# Editing a nanobody against a DUF7668 protein

The target is a DUF7668 domain-containing protein from Gammaproteobacteria, possibly a single domain of it: METNSVIKNREAELPIPSKWRSTIAKIVDALVAKDYVLRSVVPNSELRSPDVASQMRSYIEDYGEKLISLSEKCWDSSVYIWQGKDWLALVDLSTDKEEVSDLVMQLSISELEADFKFTVEMVYVP

The starting nanobody, numbered sequentially along its chain: QVQLQESGGGLVQAGGSLRLSCAASGSLIRIYRMGWYRQAPGKEREFVATITRNGRTNYADSVKGRFTISRDNAKNTVYLQMNSLKPEDTAVYYCAVVAVSIGNPGEVYPYWGQGTQVTVSS

Structure prediction before any mutation:
């Protein structure tokens, strides 16, 4: 079940809210285009630090499959949770060979006045 | 935080079959890679098989063609179908999972079961 509300509950993992999905998809599409520094303007998004770009490139390129735009199944498997000051999102990524791959993008999301700020922290294989 | 419940071990004659199961549970966890390892008396624990969340498998050479790993993601359960068993397969079989605590993502922890005895008599 998709929800439009963003919940502050430290004890519940929930599906990614619909209002975040456009921005998250744009971030992923930048990674698909190998724009690991997010040079393309994705509103209200940034990397946690410059080192994140090389960290993500390493995991994505070493995976051995081509990253593609998020599948609908990735939204079904991805989750977020309230951390007390901001939210954490774990987004499962798609490749040309796997609708839901083992690659996971980690984001933190914080409130801006009327919107949200998305900070890309890492991509990894658990 | 992660609890593993293994079942299916026992005594079987050479050439026989057994099916091991391991269900993983816990609060605020995501289960990624699941697998089986085994340890015979006096030997080091050795890899048997793993399966990723998307179904990608890997097997030790000694079991290829005889053992099949599978999983049910809705139940967080991994299975090991063991066919054509040999006395050399006698060991304690351990379920292992790689899990991420959602409260501490980026920290990936292996969790181990208590083990289940498989004994293959000649």
């Amino acid at each position: 079940m998709e929800t439009n509300s963003v919940i502050k509950n430290r004890e519940a993992e929930l599906p990614i809210p619909s209002k975040w999905r456009s921005t998250i998809a744009k971030i992923v599409d930048a990674l698909v285009a190998k724009d690991y520094v997010l040079r393309s303007v994705v509103p209200n998004s940034e990397l946690r630090s410059p080192d994140v770009a090389s960290q993500m490139r390493s995991y994505i390129e070493d995976y051995g499959e081509k990253l593609i735009s998020l599948s609908e199944k990735c939204w079904d498997s991805s989750v977020y949770i309230w951390q007390g000051k901001d939210w954490l999102a774990l987004v499962d990524l798609s490749t040309d060979k796997e609708e839901v791959s083992d690659l996971v993008m980690q984001l933190s999301i914080s409130e801006l006045e009327a919107d949200f700020k998305f900070t890309v922290e890492m991509v990894y294989v658990p | 935080q992660v609890q593993l419940q293994e079942s299916g071990g026992g005594l079987v004659q050479a050439g026989g079959s057994l099916r091991l199961s391991c269900a993983a549970s816990g609060s605020l966890i995501r289960i990624y890679r699941m697998g089986w390892y085994r340890q015979a008396p006096g030997k080091e624990r050795e890899f048997v098989a793993t399966i990723t969340r998307n179904g990608r498998t890997n097997y030790a050479d000694s079991v290829k063609g005889r053992f099949t790993i599978s999983r049910d993601n809705a139940k967080n359960t991994v299975y090991l179908q063991m066919n054509s068993l040999k006395p050399e397969d006698t060991a304690v079989y351990y379920c292992a999972v790689v899990a991420v605590s959602i409260g501490n993502p980026g920290e990936v922890y292996p969790y181990w079961g208590q083990g289940t005895q498989v004994t293959v008599s000649s």

All structures and effects on binding described here are computed predictions, not measurements.

## CDR1, CDR2 and the target's acidic residues

Step 1 changes the nanobody's threonine 52 to leucine. This CDR2 residue rests against the target's Asp102. The edit is predicted to impair binding, and the starting design stays. The variant has no reliable pose, but a larger, greasy side chain plausibly fits poorly beside a carboxylate.

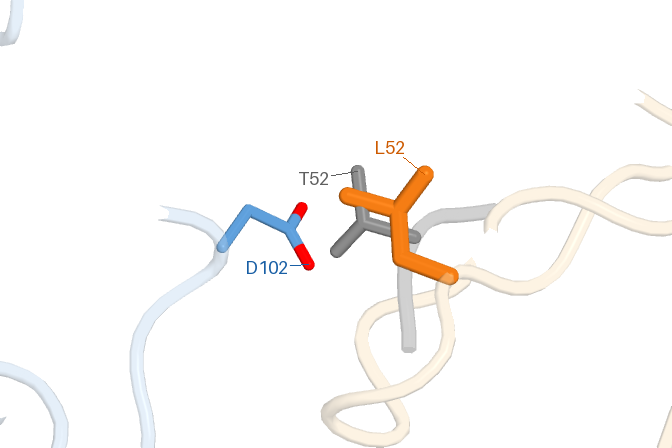
Threonine 52 to leucine beside the target's Asp102, with the old side chain gray, the new one orange and target residues blue. The close-ups each come from a single predicted structure, whose polar contacts are dashed; a bond that most other predictions lack is treated as absent in the text.

Step 2 changes tyrosine 32 to isoleucine in CDR1, where the ring lies against the target's Val104 and Pro126. The result is a large predicted loss, and Tyr32 stays. The model cannot place this variant with confidence. Isoleucine is hydrophobic too, but probably lacks the reach and flat face to cover this patch.

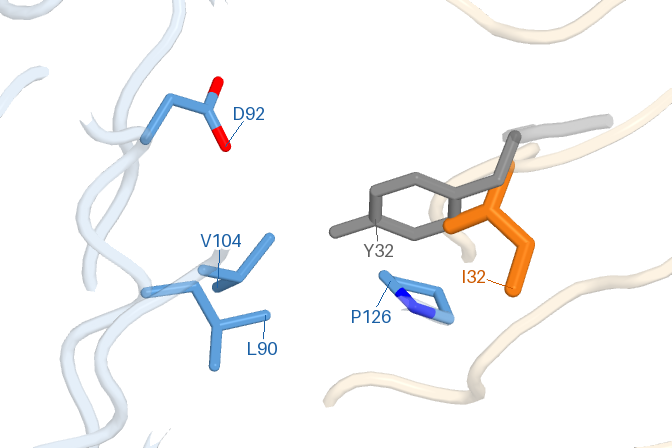
Tyrosine 32 to isoleucine, with the target's Leu90, Asp92, Val104 and Pro126.

Step 3 combines leucine 28 to aspartate in CDR1 with valine 98 to tryptophan in CDR3. Leu28 packs against the target's Glu11, Ala12 and Ile81, while Val98 only grazes its Pro126. By the model, the variant is far less likely to bind, and both edits are dropped. No dependable pose emerges. A negative charge near the target's Glu11 could be responsible, as could crowding by the tryptophan.

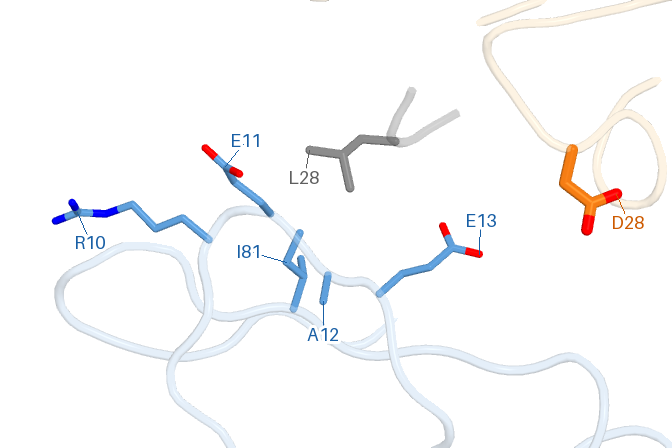
Leucine 28 to aspartate, laid onto the earlier pose near the target's Glu11, Ala12 and Ile81.

Step 4 changes asparagine 54 to serine in CDR2. The asparagine touches the target's Glu98 and hydrogen-bonds to it. This edit is predicted to improve binding, and the variant becomes the best design so far. Serine keeps the bond to Glu98, sits against the target's Ser101, and bonds to its Asp102 through both side chain and backbone. The backbone of the nanobody's Arg53 now bonds to Asp102 too. A smaller polar residue probably lets the two loops settle closer together.

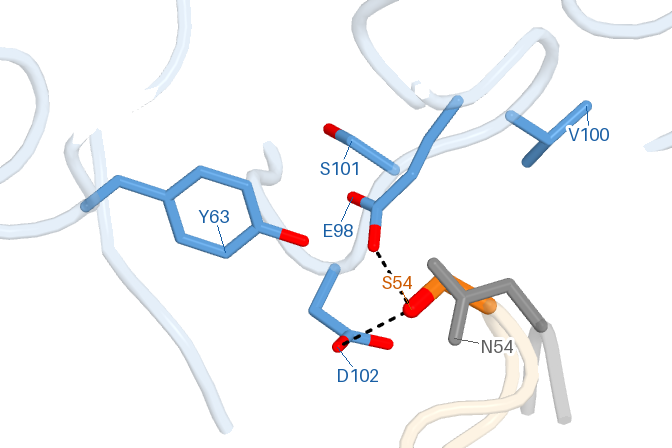
Asparagine 54 to serine, with the target's Glu98, Ser101 and Asp102.

Step 5 pairs arginine 53 to lysine with serine 54 to arginine. Arg53 forms a salt bridge with the target's Asp92 and a backbone bond to its Asp102, while Ser54 holds the bonds just described. The pair gives a predicted loss and is discarded. Lys53 loses the bridge and only brushes Asp102. Arg54 keeps the backbone bond and the contact with the target's Ser101, but neither side-chain bond. In CDR1, Arg30 loses the target's Asp92 and Tyr32 loses its Val104. Added positive charge seems not to be enough on this acidic surface, though the two edits cannot be judged separately.

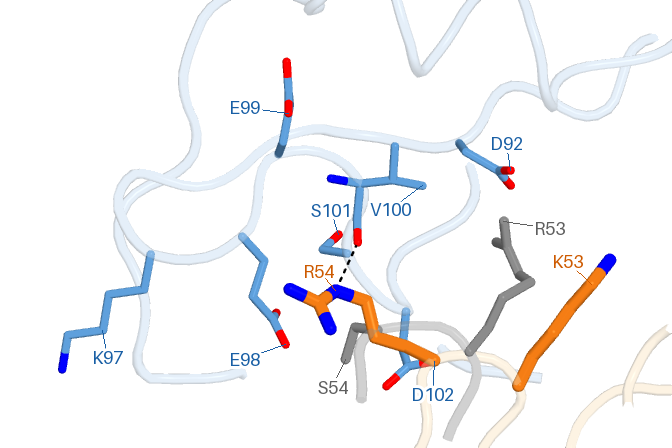
Arginine 53 to lysine and serine 54 to arginine, with the target's Asp92, Glu98, Ser101 and Asp102.

Step 6 changes arginine 30 to serine and arginine 56 to lysine. Arg30 bridges to the target's Asp92, bonds to its Ser77 backbone and lies on its Val79. Arg56 rests on the target's Tyr63 and bridges to its Glu65 and Glu98. The variant is less likely to bind, by the model, so both arginines stay. Ser30 bonds to the target's Glu13 instead, and Lys56 retains only Glu98. Either edit may matter, since neither replacement matches arginine's ability to hold several partners at once.

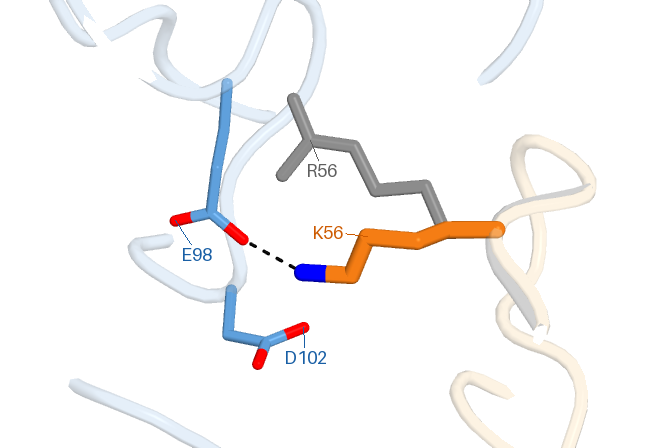
Arginine 56 to lysine near the target's Glu98 and Asp102, with the old nanobody laid onto the new pose.

## CDR3, CDR1 and the target's strands

Step 7 makes two CDR3 edits, glycine 103 to tyrosine and proline 105 to arginine. Gly103 lightly touches the target's Gln83, and Pro105 rests on its Leu88. Together they bring a predicted gain and join Ser54 in the best design so far. Arg105 forms a salt bridge with the target's Asp86 and a backbone bond to its Gln83, while Tyr103 only skims the target's Arg10 and Gln83. The nanobody's Arg53 also gains a bond to the target's Ser101 backbone. The contacts point toward Arg105, but neither edit is tested alone.

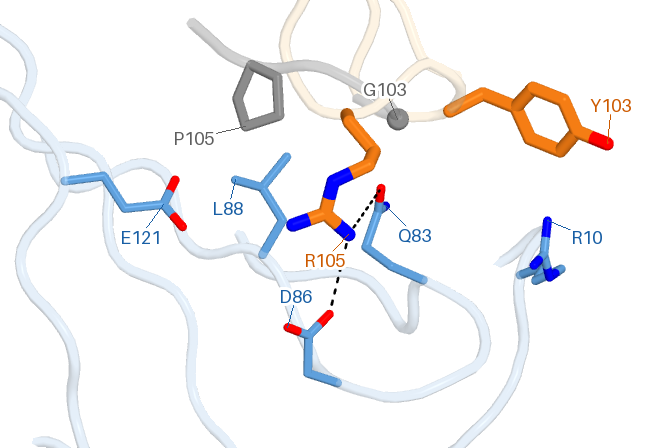
Glycine 103 to tyrosine and proline 105 to arginine near the target's Arg10, Gln83, Asp86 and Leu88, with the old nanobody laid onto the new pose.

Step 8 changes arginine 30 to isoleucine. The arginine now bridges to the target's Glu13 as well as Asp92, and still contacts its Ser77 and Val79. The edit is predicted to impair binding and is not kept. Isoleucine makes only faint contact with the target's Val79 and Leu90, and the nanobody's Arg53 loses its newest bond. As the serine variant also suggests, this site appears to need length and positive charge.

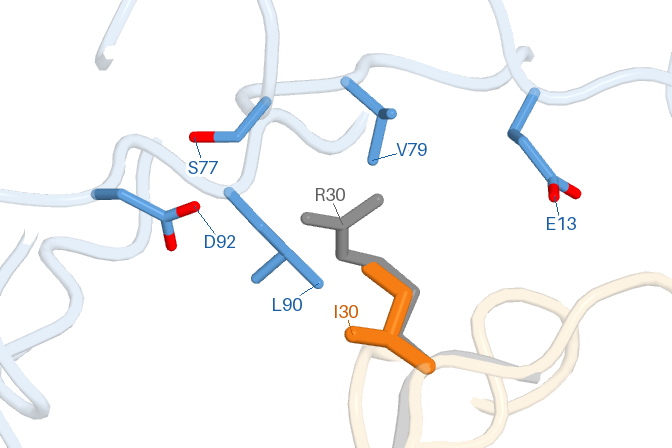
Arginine 30 to isoleucine, with the target's Glu13, Ser77, Val79, Leu90 and Asp92.

Step 9 changes arginine 105 to methionine and valine 108 to methionine. Arg105 engages the target's Gln83 and Asp86, whereas Val108 just reaches its Tyr124. A predicted loss follows, and neither edit is retained. Met105 packs against the target's Leu88 and Leu90, and Met108 against its Tyr124 and Pro126. However, the polar links at 105 disappear, as do bonds from the nanobody's Arg30, Arg53 and Ser54. The added packing apparently does not repay them.

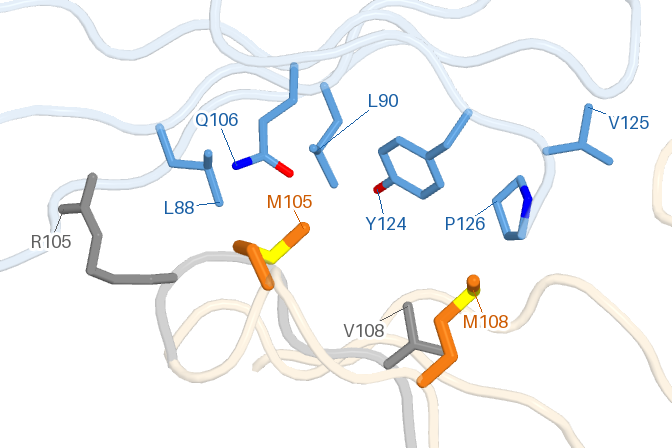
Arginine 105 to methionine and valine 108 to methionine near the target's Leu88, Leu90, Tyr124 and Pro126, with the old nanobody laid onto the new pose.

Step 10 changes isoleucine 31 to leucine, at a CDR1 position with no consistent target contact. The model finds the variant less likely to bind, so Ile31 stays. Leucine makes no lasting contact either, yet the nanobody's Leu28, Ser54 and Arg105 each lose an interaction. Direct contacts do not explain this, and Ile31 may help shape its loop.

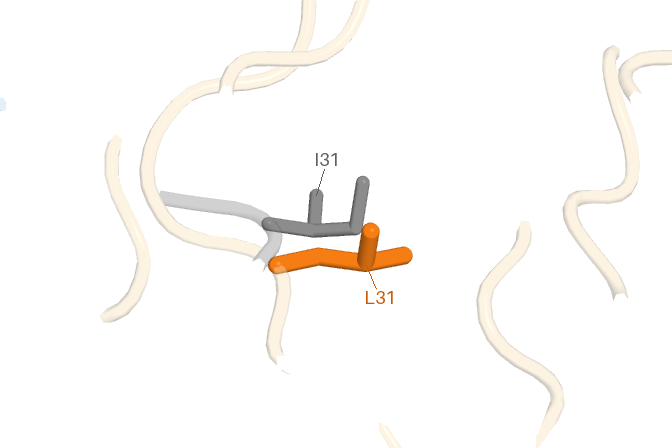
Isoleucine 31 to leucine, with no target residue near enough to be drawn.

Step 11 changes arginine 105 to tyrosine, replacing the residue that bonds to the target's Gln83 and Asp86. This is a predicted loss, and the arginine remains. Tyrosine packs against the target's Gln83 and Leu88, hydrogen-bonds to its Asp86, and makes a backbone bond to its Gln106. Despite these contacts, it is neutral, like proline and methionine, which suggests that positive charge is useful here.

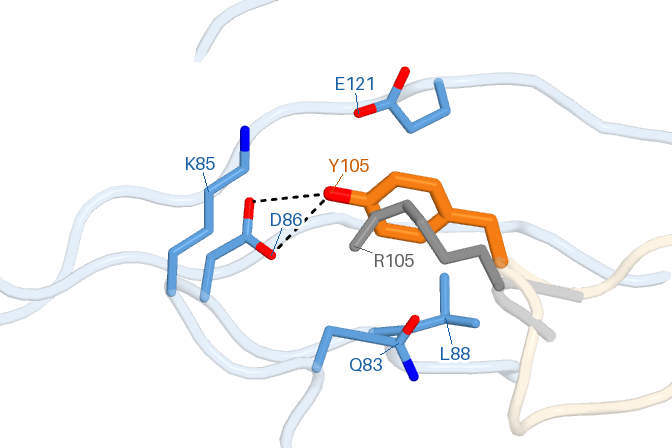
Arginine 105 to tyrosine, with the target's Gln83, Asp86 and Leu88.

Step 12 changes isoleucine 102 to glycine in CDR3. Its side chain lies against the target's Glu13 and Ile81, and its backbone bonds to the target's Gln83. The edit is predicted to impair binding and is set aside. Glycine keeps the backbone bond but loses the packing, and the nanobody's Arg105 lets go of Gln83. Removing the side chain probably leaves a gap and loosens the loop.

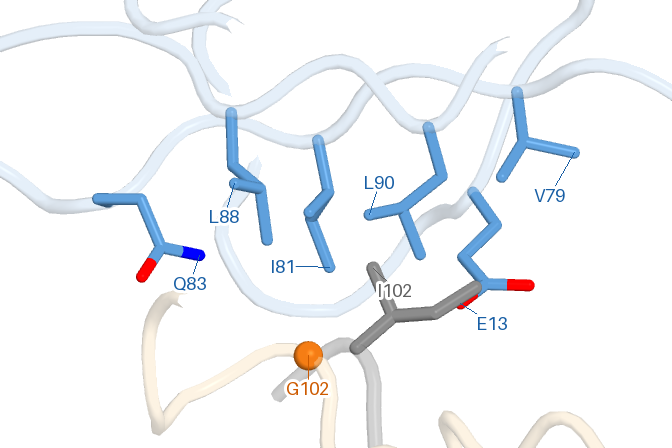
Isoleucine 102 to glycine, with the target's Glu13, Ile81 and Gln83.

## The target's chain end and its Asp102 loop

Step 13 combines isoleucine 31 to leucine with valine 100 to threonine. Ile31 has no regular target partner, and the nanobody's Val100, in CDR3, packs against the target's terminal Pro126. By the model, this variant is much less likely to bind, and it is dropped. The pose shifts, putting Leu31 against Pro126 and Thr100 against the target's Tyr124. Some packing appears elsewhere, but the nanobody's Arg30 loses the target's Glu13 and Val79. Leu31 alone gave a smaller predicted loss, so a polar group at 100 probably adds to the cost.

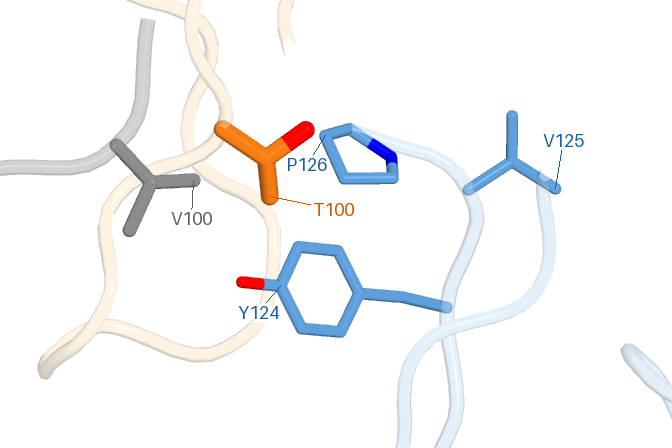
Valine 100 to threonine near the target's Tyr124, Val125 and Pro126, with the old nanobody laid onto the new pose.

Step 14 changes serine 54 to leucine, where the serine hydrogen-bonds to the target's Glu98 and Asp102. The predicted loss is large, so Ser54 stays. Leucine packs against the target's Val100, Ser101 and Asp102 but makes no hydrogen bonds. The nanobody's Arg53 also loses its bonds to this loop, although Arg56 gains a bridge to Asp102. Taken with asparagine and arginine, this suggests a site suited to a small hydrogen-bond donor.

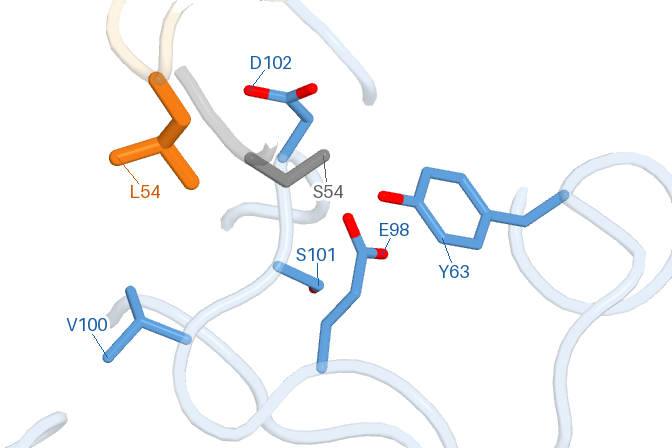
Serine 54 to leucine, with the target's Glu98, Val100, Ser101 and Asp102.

Step 15 changes the nanobody's serine 101 to leucine, at a CDR3 position without persistent target contact. The edit is predicted to improve binding and is kept. Leucine also stays clear of the target, while the nanobody's Val108 settles against the target's Tyr124 and Ser54 loses touch with the target's Ser101. These small shifts do not clearly explain the result, which may reflect the shape of CDR3.

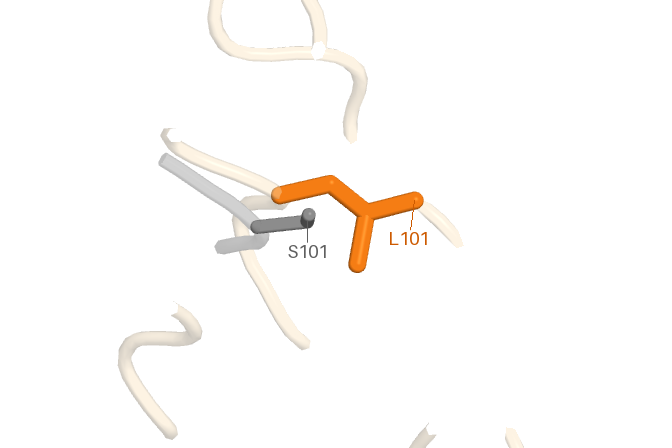
The nanobody's serine 101 to leucine, with no target residue close enough to be drawn.

## The whole interface

The best design overall comes from step 15 and carries Ser54, Leu101, Tyr103 and Arg105. It shows a large predicted gain over the start, with moderate confidence in the modelled interface.

Its sequence is: QVQLQESGGGLVQAGGSLRLSCAASGSLIRIYRMGWYRQAPGKEREFVATITRSGRTNYADSVKGRFTISRDNAKNTVYLQMNSLKPEDTAVYYCAVVAVLIYNRGEVYPYWGQGTQVTVSS

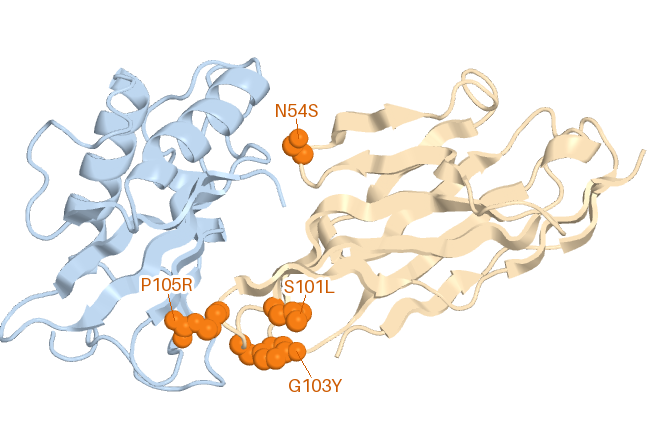
The final complex, with the target pale blue, the nanobody pale orange and side chains that differ from the start as orange spheres.

The predictions favor arginines facing the target's acidic residues: Arg30 toward Glu13 and Asp92, Arg53 toward Asp92, and Arg56 toward Glu65 and Glu98. The evidence is firmest for Arg30, the only one of these edited alone. Arginine is also favored at 105, although its bridge to the target's Asp86 is not evident in the final model. Beside the target's Asp102, small hydroxyl side chains fare best, namely Thr52 and Ser54.

The nanobody's Leu28 and Ile102 supply hydrophobic packing on the target's Ile81, and its Tyr32 and Val100 cover the target's Pro126. Ile31 and Leu101 are favored despite having no steady target contact. The predictions argue against greasy side chains at 52 and 54, neutral ones at 30 and 105, losing the ring at 32 or the side chain at 102, and trading well-placed polar bonds for extra packing.